# Fitting a minibinder to a bacterial toxin domain

The starting design was an 87-residue minibinder of strands, helices and acidic loops, modelled on a surface rich in arginine and lysine. Its target was a polymorphic toxin type 30 domain-containing protein from Bacillota, possibly a single domain of it.

Target: MEILIRGTTVDDIISRVPAYAERRELIPVKGKVEAGFEYKWIQNEETWRVRVHGPDPTAIGSNARNNWIVRVQKGKKSLDSNGNWHTGGIYKKESPYYSEEIINDTHIPIQALRRII

Starting binder: LLFYDVDYLLIYLKEEYGKKDKKKYRRLLELFYNAVLEKKEKDEDDDDGYIEFYSDNVEYIVDEFSDGLTYKEALNEIKKFLKEIDQ

In silico complex, binder last:
């Protein structure tokens, strides 16, 4: 799960999630994100979250605006497209860690398949 | 329940409970407000970037909270919805 490349399919991502993981569906909002889900599990005493959702035309970041994306979290850190882990501080505008570029890169573009439904 | 951002959860709560059960709607907004406040006070290293709270065995999660709003702005938005109940 630590290395995701652009173009990875939703099915490939699901195949990497442990069978015991808890799945939740995103509550849709018309005109924003209309489809998505999250898998959550505990591995080696850390909470893992894998979230997939469709494009959000109102998103500030281009990755989430234009693509289906995946986000991967291990404990309190988020994975970027190069395999680097970042603190939650990247999301806080008041934080010295805030970075719109890194935020965008933690939303990794993927390809949606017909089996999403 | 998984929500993309603050507005998703606020719209959902208003549509589900705003007319049908004002007491539950107010309670959920207050729980949400307190969850945001708690997150606002965490160190950056301890903040996982999500807002979550529980009510009646239901977990509410906001996934993209920090994308577009500060915690202060989110608190103000929730207060706005709370004030609308009394009008």
């Amino acid at each position: 799960m630590e290395i995701l490349i652009r173009g990875t399919t939703v099915d490939d991502i699901i195949s990497r999630v442990p069978a015991y993981a808890e799945r939740r569906e995103l509550i849709p909002v018309k005109g924003k994100v209309e489809a998505g889900f999250e898998y959550k599990w505990i591995q080696n005493e850390e909470t893992w979250r894998v979230r997939v959702h469709g494009p959000d035309p109102t998103a500030i970041g281009s990755n989430a605006r234009n693509n289906w994306i995946v986000r991967v979290q291990k404990g309190k850190k988020s994975l970027d497209s190069n395999g680097n882990w970042h603190t939650g501080g990247i999301y806080k505008k008041e934080s010295p860690y805030y970075s719109e570029e890194i935020i965008n890169d933690t939303h990794i573009p993927i390809q949606a398949l017909r089996r999403i439904i | 329940l998984l929500f993309y951002d603050v507005d998703y959860l606020l719209i959902y709560l208003k549509e589900e409970y705003g007319k049908k059960d004002k007491k539950k709607y107010r309670r959920l907004l207050e729980l949400f407000y307190n969850a945001v406040l708690e997150k606002k006070e965490k160190d950056e290293d301890d903040d996982d970037g999500y807002i979550e709270f529980y009510s009646d065995n239901v977990e509410y999660i906001v996934d993209e909270f920090s994308d577009g709003l500060t915690y202060k702005e989110a608190l103000n938005e929730i207060k706005k919805f709370l004030k609308e109940i009394d009008q």

The binder's first strand formed a backbone hydrogen bond with target Ile27, and its Tyr4 and Tyr8 lay against target Val33. Its other strands faced target Arg24, Arg49, Arg51 and Arg71, while its loops reached target Lys76, Lys92 and Lys93.

Every structure and outcome here is a computed prediction, untested in the laboratory. All mutations were in the binder, and each mutant was built from and compared with the baseline, the best design up to that point.

## The first strand and nearby loops

The first mutant combined Leu2→Met, Asp43→Phe and Asp67→His. Leu2 had rested on target Leu26 and bonded to the backbone of target Ile27, while the aspartates only grazed the target. Predicted affinity went down, and no reliable binding position emerged. Flexible methionine may have anchored the strand less well, though any of the mutations could have been responsible.

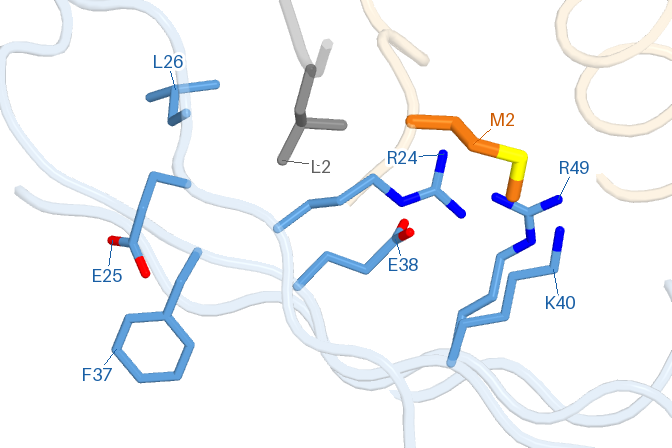
Leu2→Met overlaid on the baseline pose near target Leu26 and Glu38, with the old side chain gray, the new one orange and target residues blue. Dashes in these pictures mark polar contacts in a single prediction; only those that persist from model to model count as bonds in the text.

Next came Glu52→Asp and Glu64→Ile. Glu52 had formed a salt bridge with target Arg49, and Glu64 had engaged target Arg71 and His107. The predicted effect was that binding got neither stronger nor weaker, so the baseline stayed. In a shifted pose, Asp52 kept its bridge and Ile64 made no lasting contact, suggesting that Glu64's interactions were dispensable here.

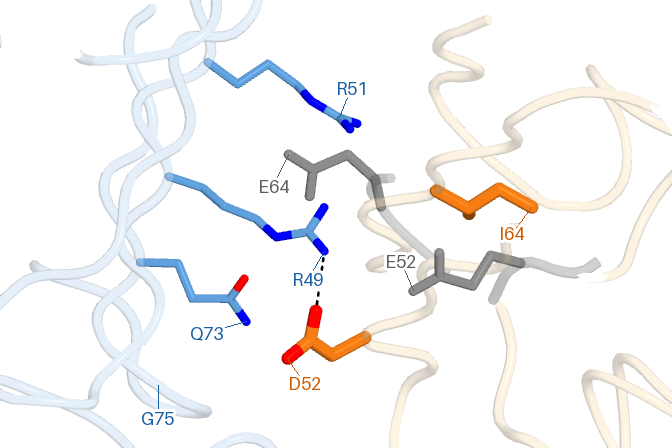
Glu52→Asp and Glu64→Ile near target Arg49, Arg51 and Gln73, with the old binder overlaid on the new pose.

Tyr4→Val, Asp5→Phe, Tyr12→Leu and Tyr50→Asn were tried together. Tyr4 had touched target Val33, His53 and Asp56; Asp5 had paired with target Lys32; Tyr12 had brushed target Ile27; and Tyr50 had lain against target Arg49, Arg51 and Gln73. This binder was predicted to engage less tightly than the baseline, and its placement was uncertain. Giving up a charge pair and several tyrosine rings may have cost too much at once.

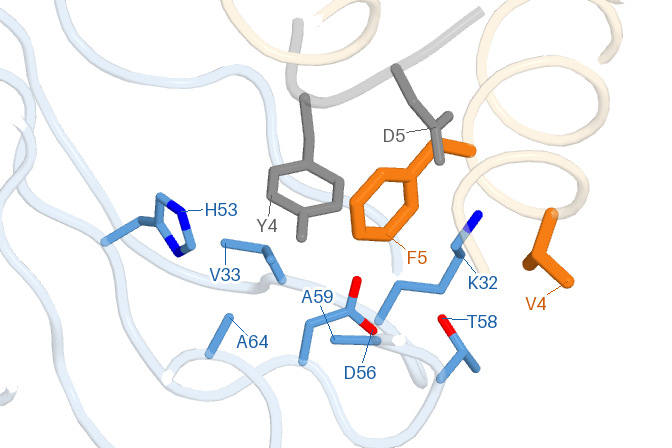
Tyr4→Val and Asp5→Phe overlaid on the baseline pose near target Lys32, Val33, His53 and Asp56.

Another mutant paired Tyr4→Glu with Asp67→Leu, replacing the ring beside target His53 and an aspartate that skimmed target Ile60. Predicted affinity went up sharply, and this became the baseline. The binder shifted, and Glu4 formed salt bridges with target Arg51 and Arg71. Binder Asp48 gained a bridge to target Arg49, while Asp5 lost its own to target Lys32. Leu67 only grazed target Tyr91, so placing a carboxylate by the arginines seems the likelier source of the gain.

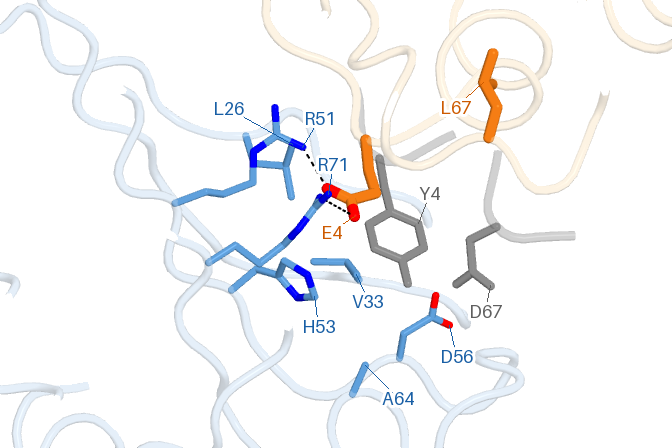
Tyr4→Glu and Asp67→Leu, with target Val33, Arg51, His53 and Arg71.

## Around the target's arginines and Lys32

Leu2→Glu, Glu4→Asp, Glu64→Leu and Phe65→Tyr followed. In the baseline, Leu2 had nestled among target Arg24, Leu26, Glu38 and Arg51, and Glu4 had held the arginines. Glu64 was marginal, while Phe65 leaned on target Lys76, Gly88 and Tyr91. The predicted effect was much weaker binding, with no dependable pose. Glu2 could have been repelled by target Glu38, and Asp4 may have been too short to reach its partners.

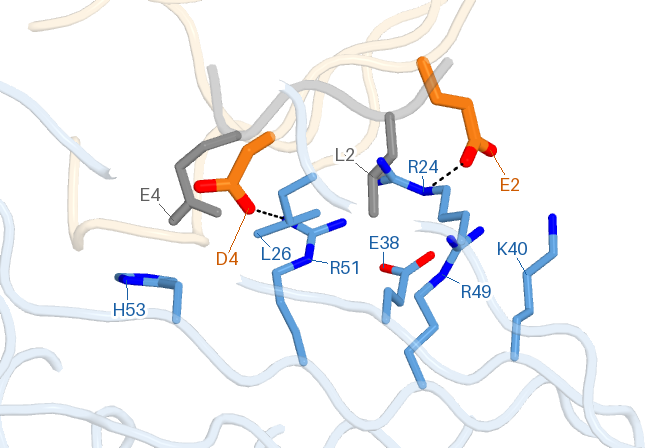
Leu2→Glu and Glu4→Asp near target Leu26, Glu38, Arg51 and His53.

Asp7→Tyr and Asp43→Asn replaced a salt-bridge partner of target Lys32 and a residue at the fringe of target Lys76. The binder bearing them was predicted to engage far less tightly than the baseline and could not be placed with confidence. Both mutations removed negative charge near a lysine, a plausible cause.

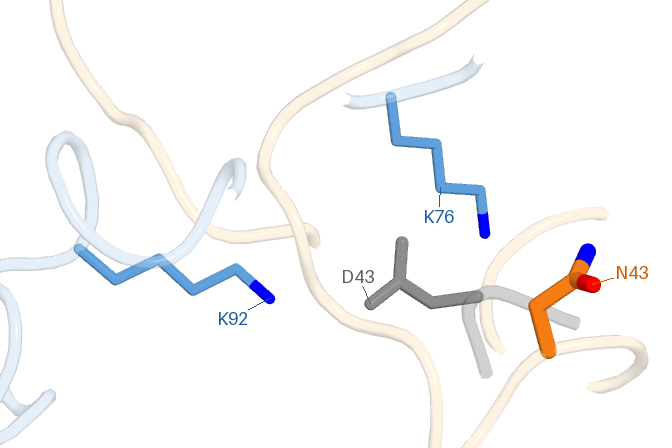
Asp43→Asn beside target Lys76 and Lys92.

The next set was Phe3→Met, Asp7→Trp, Asp46→Gln and Ile61→Glu. The old residues had contacted target Ile27, Lys32, Lys76 and Arg24, respectively. Predicted affinity fell steeply, leaving no trustworthy pose. Swapping Asp7's charge for a ring may again have hurt, but the loss of nonpolar contact at positions 3 and 61 could also explain it.

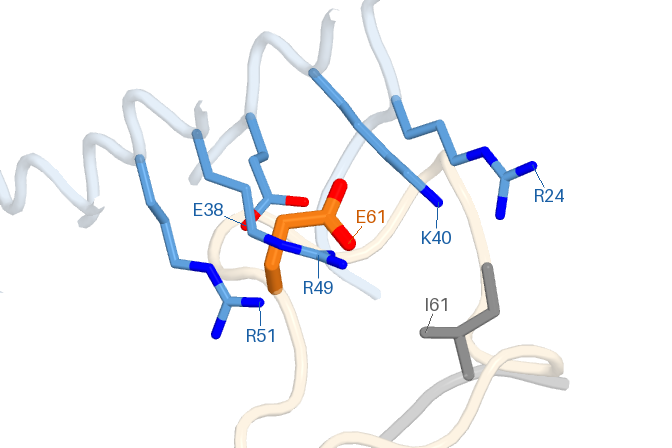
Ile61→Glu overlaid on the baseline pose near target Arg24, Glu38 and Lys40.

Leu2→Phe, Gly68→Glu and Tyr71→Phe altered the leucine against target Leu26 and residues that lightly touched target Lys93 and Lys92. The expected effect was that binding got much weaker, and the modelled complex was unreliable. A rigid ring may have fitted poorly in Leu2's place, or the loop may have resisted glutamate at position 68.

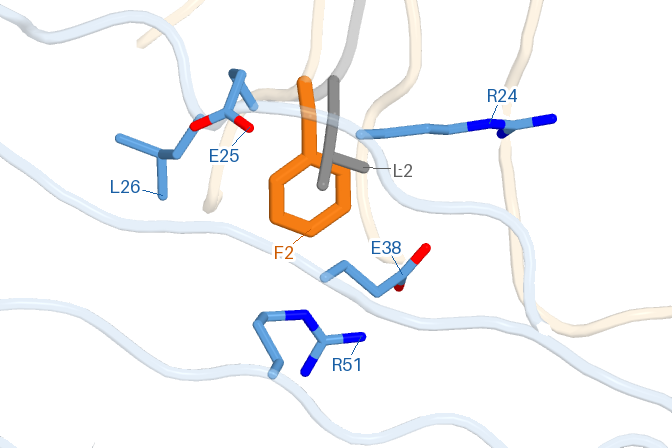
Leu2→Phe among target Arg24, Leu26, Glu38 and Arg51.

## The helices and the loop facing target Lys76

Tyr8→Ala, Asp45→Glu and Gly68→Thr came next. Tyr8 had covered target Val29, Lys32 and Val33, with hydrogen bonds to target Val33 and Asp56. Asp45 had no stable partner, and Gly68 brushed target Lys93. This binder was predicted to engage more tightly than the baseline and replaced it.

Ala8 still touched target Val29 and Lys32, Glu45 skimmed target Lys76, and Thr68 met target Ile60. Binder Glu4 settled against target Val33, and Asp5 took over from Asp7 in pairing with target Lys32, though Asp48 lost its bridge to target Arg49. Removing the bulky ring may have made room for the neighboring loop, with Thr68 possibly contributing too.

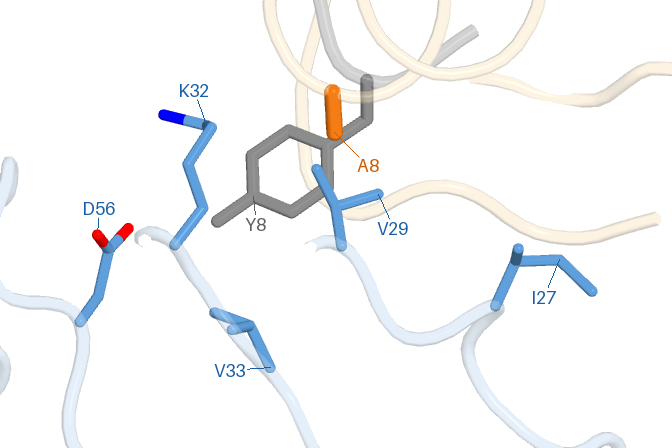
Tyr8→Ala beside target Val29, Lys32, Val33 and Asp56.

Leu1→Phe and Asp48→Glu enlarged a residue resting on target Ile27 and one bridging to target Lys40. Predicted affinity dropped a long way, and no convincing pose was found. Each mutation preserved the general chemistry, so size or reach may have been the problem.

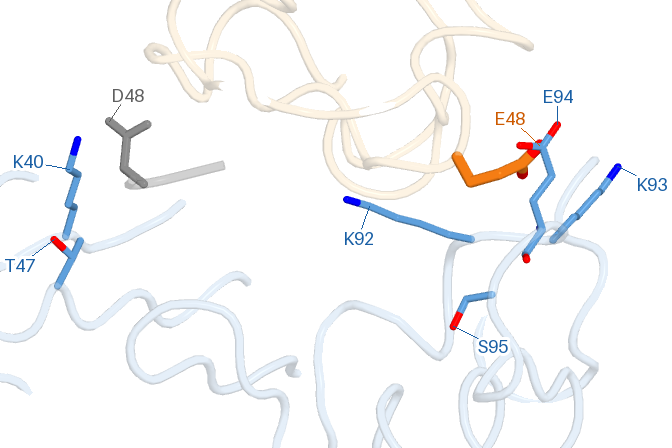
Asp48→Glu overlaid on the baseline pose near target Lys40 and Thr47.

Glu4→Tyr, Ala8→Tyr, Glu45→Asp and Thr68→Gly restored the starting sequence except for Leu67. The outgoing residues had engaged target Arg51, Val29, Lys76 (faintly) and Ile60, respectively. The computed effect was much weaker binding. The pose moved, Tyr4 returned to target His53 and Asp56, and Tyr8 again bonded to the backbone of target Val33. Leu67 alone thus seemed unable to supply the earlier gains, and the tyrosines' contacts apparently did not make up for Glu4's salt bridge.

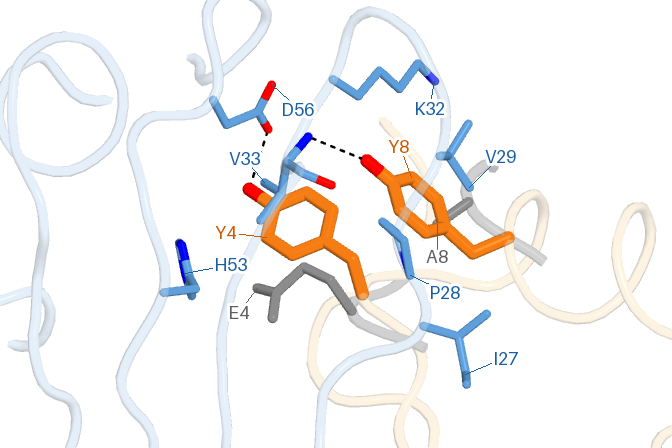
Glu4→Tyr and Ala8→Tyr near target Val29, Val33, His53 and Asp56.

Leu31→Asn, Glu38→Lys, Glu44→Asp and Asp47→Gly were combined. The first two sat on the binder's second helix without lasting target contact. Glu44 had a backbone hydrogen bond with target Lys76, and Asp47 a salt bridge to it. This mutant was predicted to bind more tightly and became the baseline. Asp44 kept the hydrogen bond, Gly47 gave up the bridge, and binder Glu4 regained target Arg71. The mutated residues' own contacts did not explain the gain, so an indirect adjustment is possible.

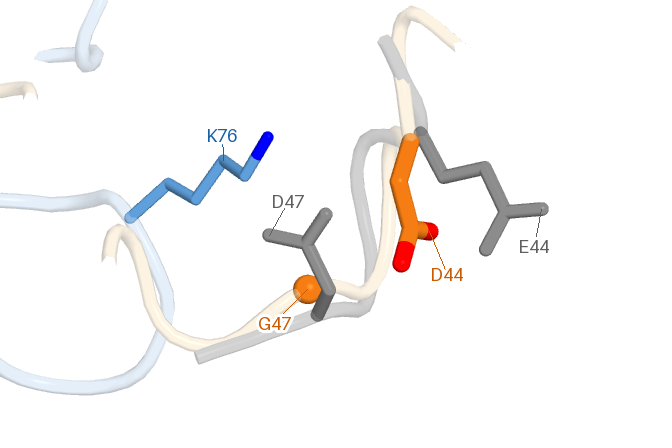
Glu44→Asp and Asp47→Gly beside target Lys76.

Phe81→Lys and Ile85→Val changed residues of the binder's third helix that had no regular contact with the target. Predicted affinity went down. The replacements also stayed clear of the target, but binder Phe65 lost its backbone hydrogen bond with target Arg71. Looser packing within the binder may have unsettled that loop.

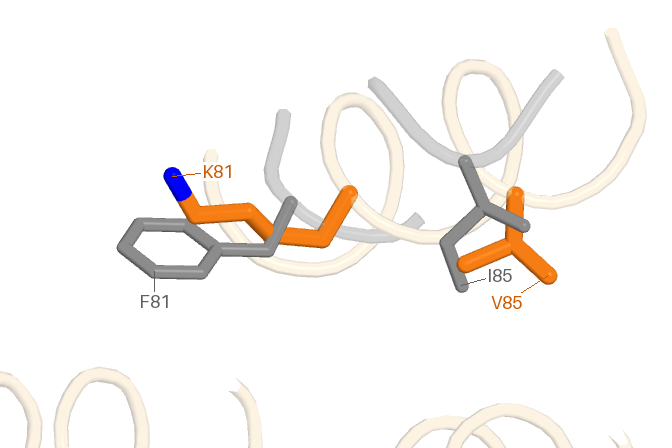
Phe81→Lys and Ile85→Val, with no target residue near enough to draw.

## The patch at target Ile27 and the opposite rim

Phe3→Lys and Asp5→Glu replaced a ring lying on target Ile27 and an acid that paired with target Lys32 close to target Asp56. The predicted effect was far weaker binding, without a well-defined pose. Lysine would be a poor match for a nonpolar patch on a positive surface, and the longer Glu5 might have crowded target Asp56.

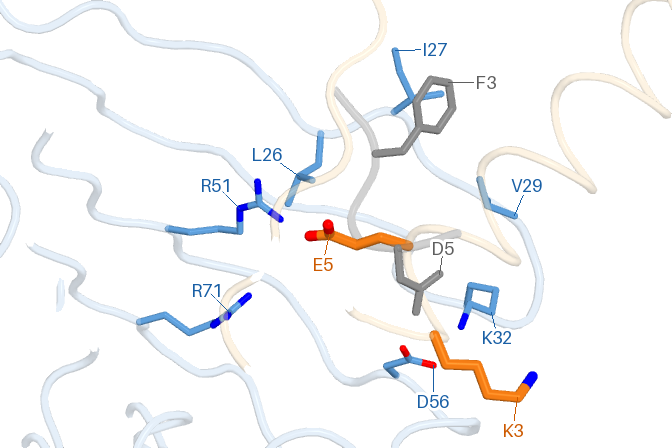
Phe3→Lys and Asp5→Glu overlaid on the baseline pose near target Ile27, Lys32 and Asp56.

Leu2→Ala and Phe3→Arg altered the stretch of strand lying along target Leu26 and Ile27. The binder bearing them was predicted to engage far less tightly than the baseline. It shifted, and neither new residue held on to the target. Binder Leu1 also left target Ile27, and Glu4 left target His53, suggesting that the strand's hydrophobic side chains had positioned their neighbors too.

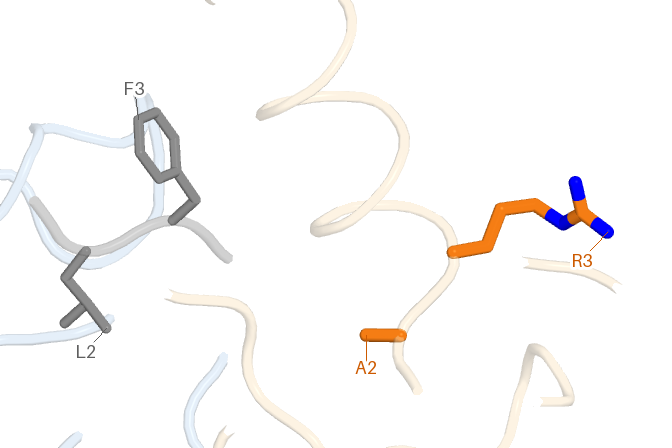
Leu2→Ala and Phe3→Arg, with the old binder overlaid on the new pose and no target residue near enough to draw.

Asp43→Ala, Leu67→Phe and Glu73→Lys followed. Asp43 and Leu67 had grazed target Lys92 and Tyr91, while Glu73 formed a salt bridge with target Lys93. Predicted affinity fell sharply. The pose changed, none of the new residues kept a contact, and binder Asp48 parted from target Lys40. Reversing the charge opposite target Lys93 probably contributed.

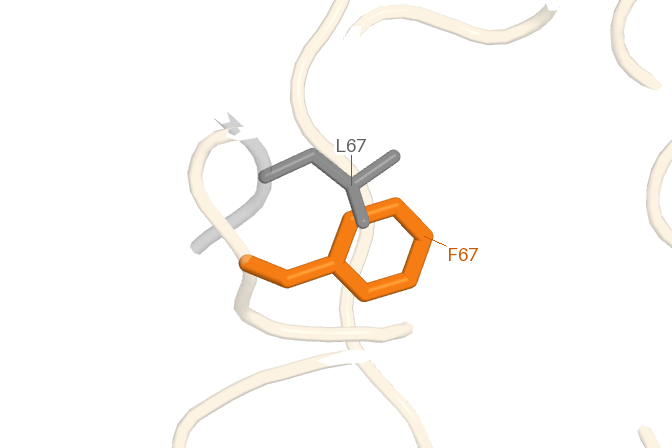
Leu67→Phe, with the old binder overlaid on the new pose and no target residue near enough to draw.

Leu2→Tyr, Glu59→Asp and Glu64→Trp changed the leucine against target Leu26 and Glu38, along with acids now bridging to target Arg24 and Lys76. The expected effect was that binding got much weaker. Tyr2 kept the backbone bond and spread onto target Glu25, Phe37 and Arg51. However, Asp59 hardly reached target Arg24, Trp64 found no partner, and binder Glu4 lost its arginine bridges. Broader packing apparently could not offset the missing charge pairs.

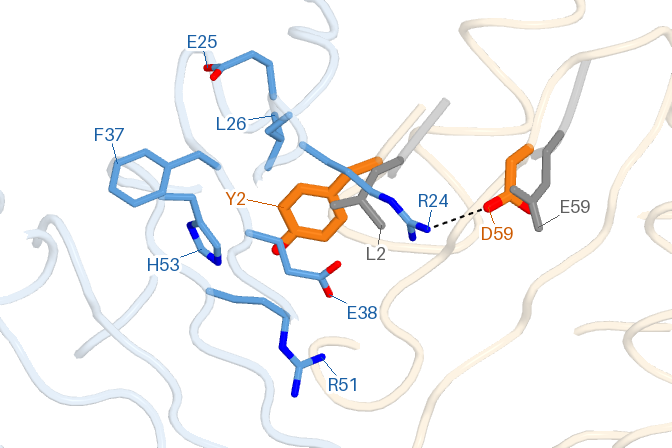
Leu2→Tyr and Glu59→Asp near target Arg24, Leu26, Phe37, Glu38 and Arg51.

Asp7→Arg, Ile11→Ala and Phe65→Trp were tested together. Asp7 and Ile11 had leaned on target Lys32, with Ile11 also covering target Val29. Phe65 had sat against target Lys76, Gly88 and Tyr91. This binder was predicted to hold the target far less tightly. Arg7 and Ala11 made only glancing contact, while Trp65 touched target Gln73, Lys76 and Tyr91 but lacked the backbone bond to target Arg71. Repulsion from target Lys32 and poorer fit at both sites were plausible causes.

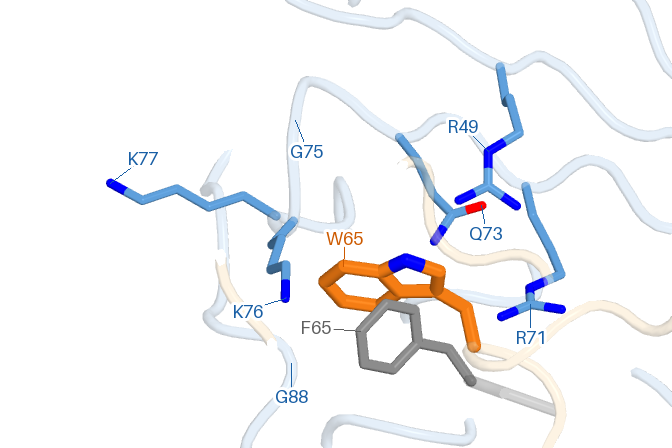
Phe65→Trp near target Arg71, Gln73, Lys76 and Gly88.

Leu1→Gln, Glu4→Phe, Tyr50→Val and Glu73→Ala formed another set. Leu1 had touched target Ile27, and Glu4 had bonded to target Arg51, His53 and Arg71. Tyr50 had hydrogen-bonded to target Glu38, and Glu73 had paired with target Lys93. Predicted affinity went down steeply. In a shifted pose, Gln1 kept its contact and Phe4 lay against target Leu26, Val33 and Asp56, while Val50 made only faint contact and Ala73 none. Losing these salt bridges and hydrogen bonds probably outweighed the new ring's packing.

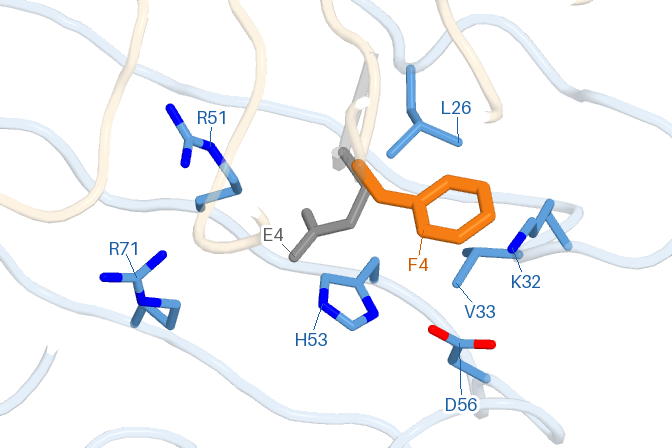
Glu4→Phe near target Leu26, Val33, Arg51, His53 and Arg71.

## The interface as a whole

The best design carried Tyr4→Glu, Tyr8→Ala, Leu31→Asn, Glu38→Lys, Glu44→Asp, Asp45→Glu, Asp47→Gly, Asp67→Leu and Gly68→Thr. It was predicted to bind far better than the starting design, with a confidently modelled interface.

Final binder: LLFEDVDALLIYLKEEYGKKDKKKYRRLLENFYNAVLKKKEKDDEDGDGYIEFYSDNVEYIVDEFSLTLTYKEALNEIKKFLKEIDQ

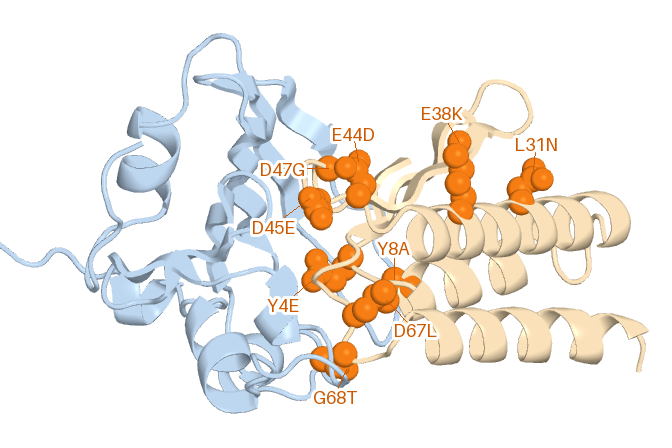
The final complex, with the target pale blue, the binder pale orange and side chains that differ from the start as orange spheres.

Since mutations always came in groups, individual preferences remain inferences. The predictions favored a hydrophobic first strand, with binder Leu1, Leu2 and Phe3 along target Leu26 and Ile27, followed by glutamate at position 4 reaching target Arg51, His53 and Arg71. Binder Asp63 also served the arginine cluster, while Asp5, Asp48, Glu59, Glu64 and Glu73 paired with target Lys32, Lys40, Arg24, Lys76 and Lys93, respectively.

Around those charges, the favored binder had a small Ala8 and a nonpolar Ile11 by target Val29, Tyr50 bonding to target Glu38, Phe65 against target Tyr91, and Thr68 against target Ile60. The predictions argued against rings at binder positions 2, 4 and 7, positive charges facing the target's lysines or Ile27, and loss of hydrophobic bulk in the binder's third helix.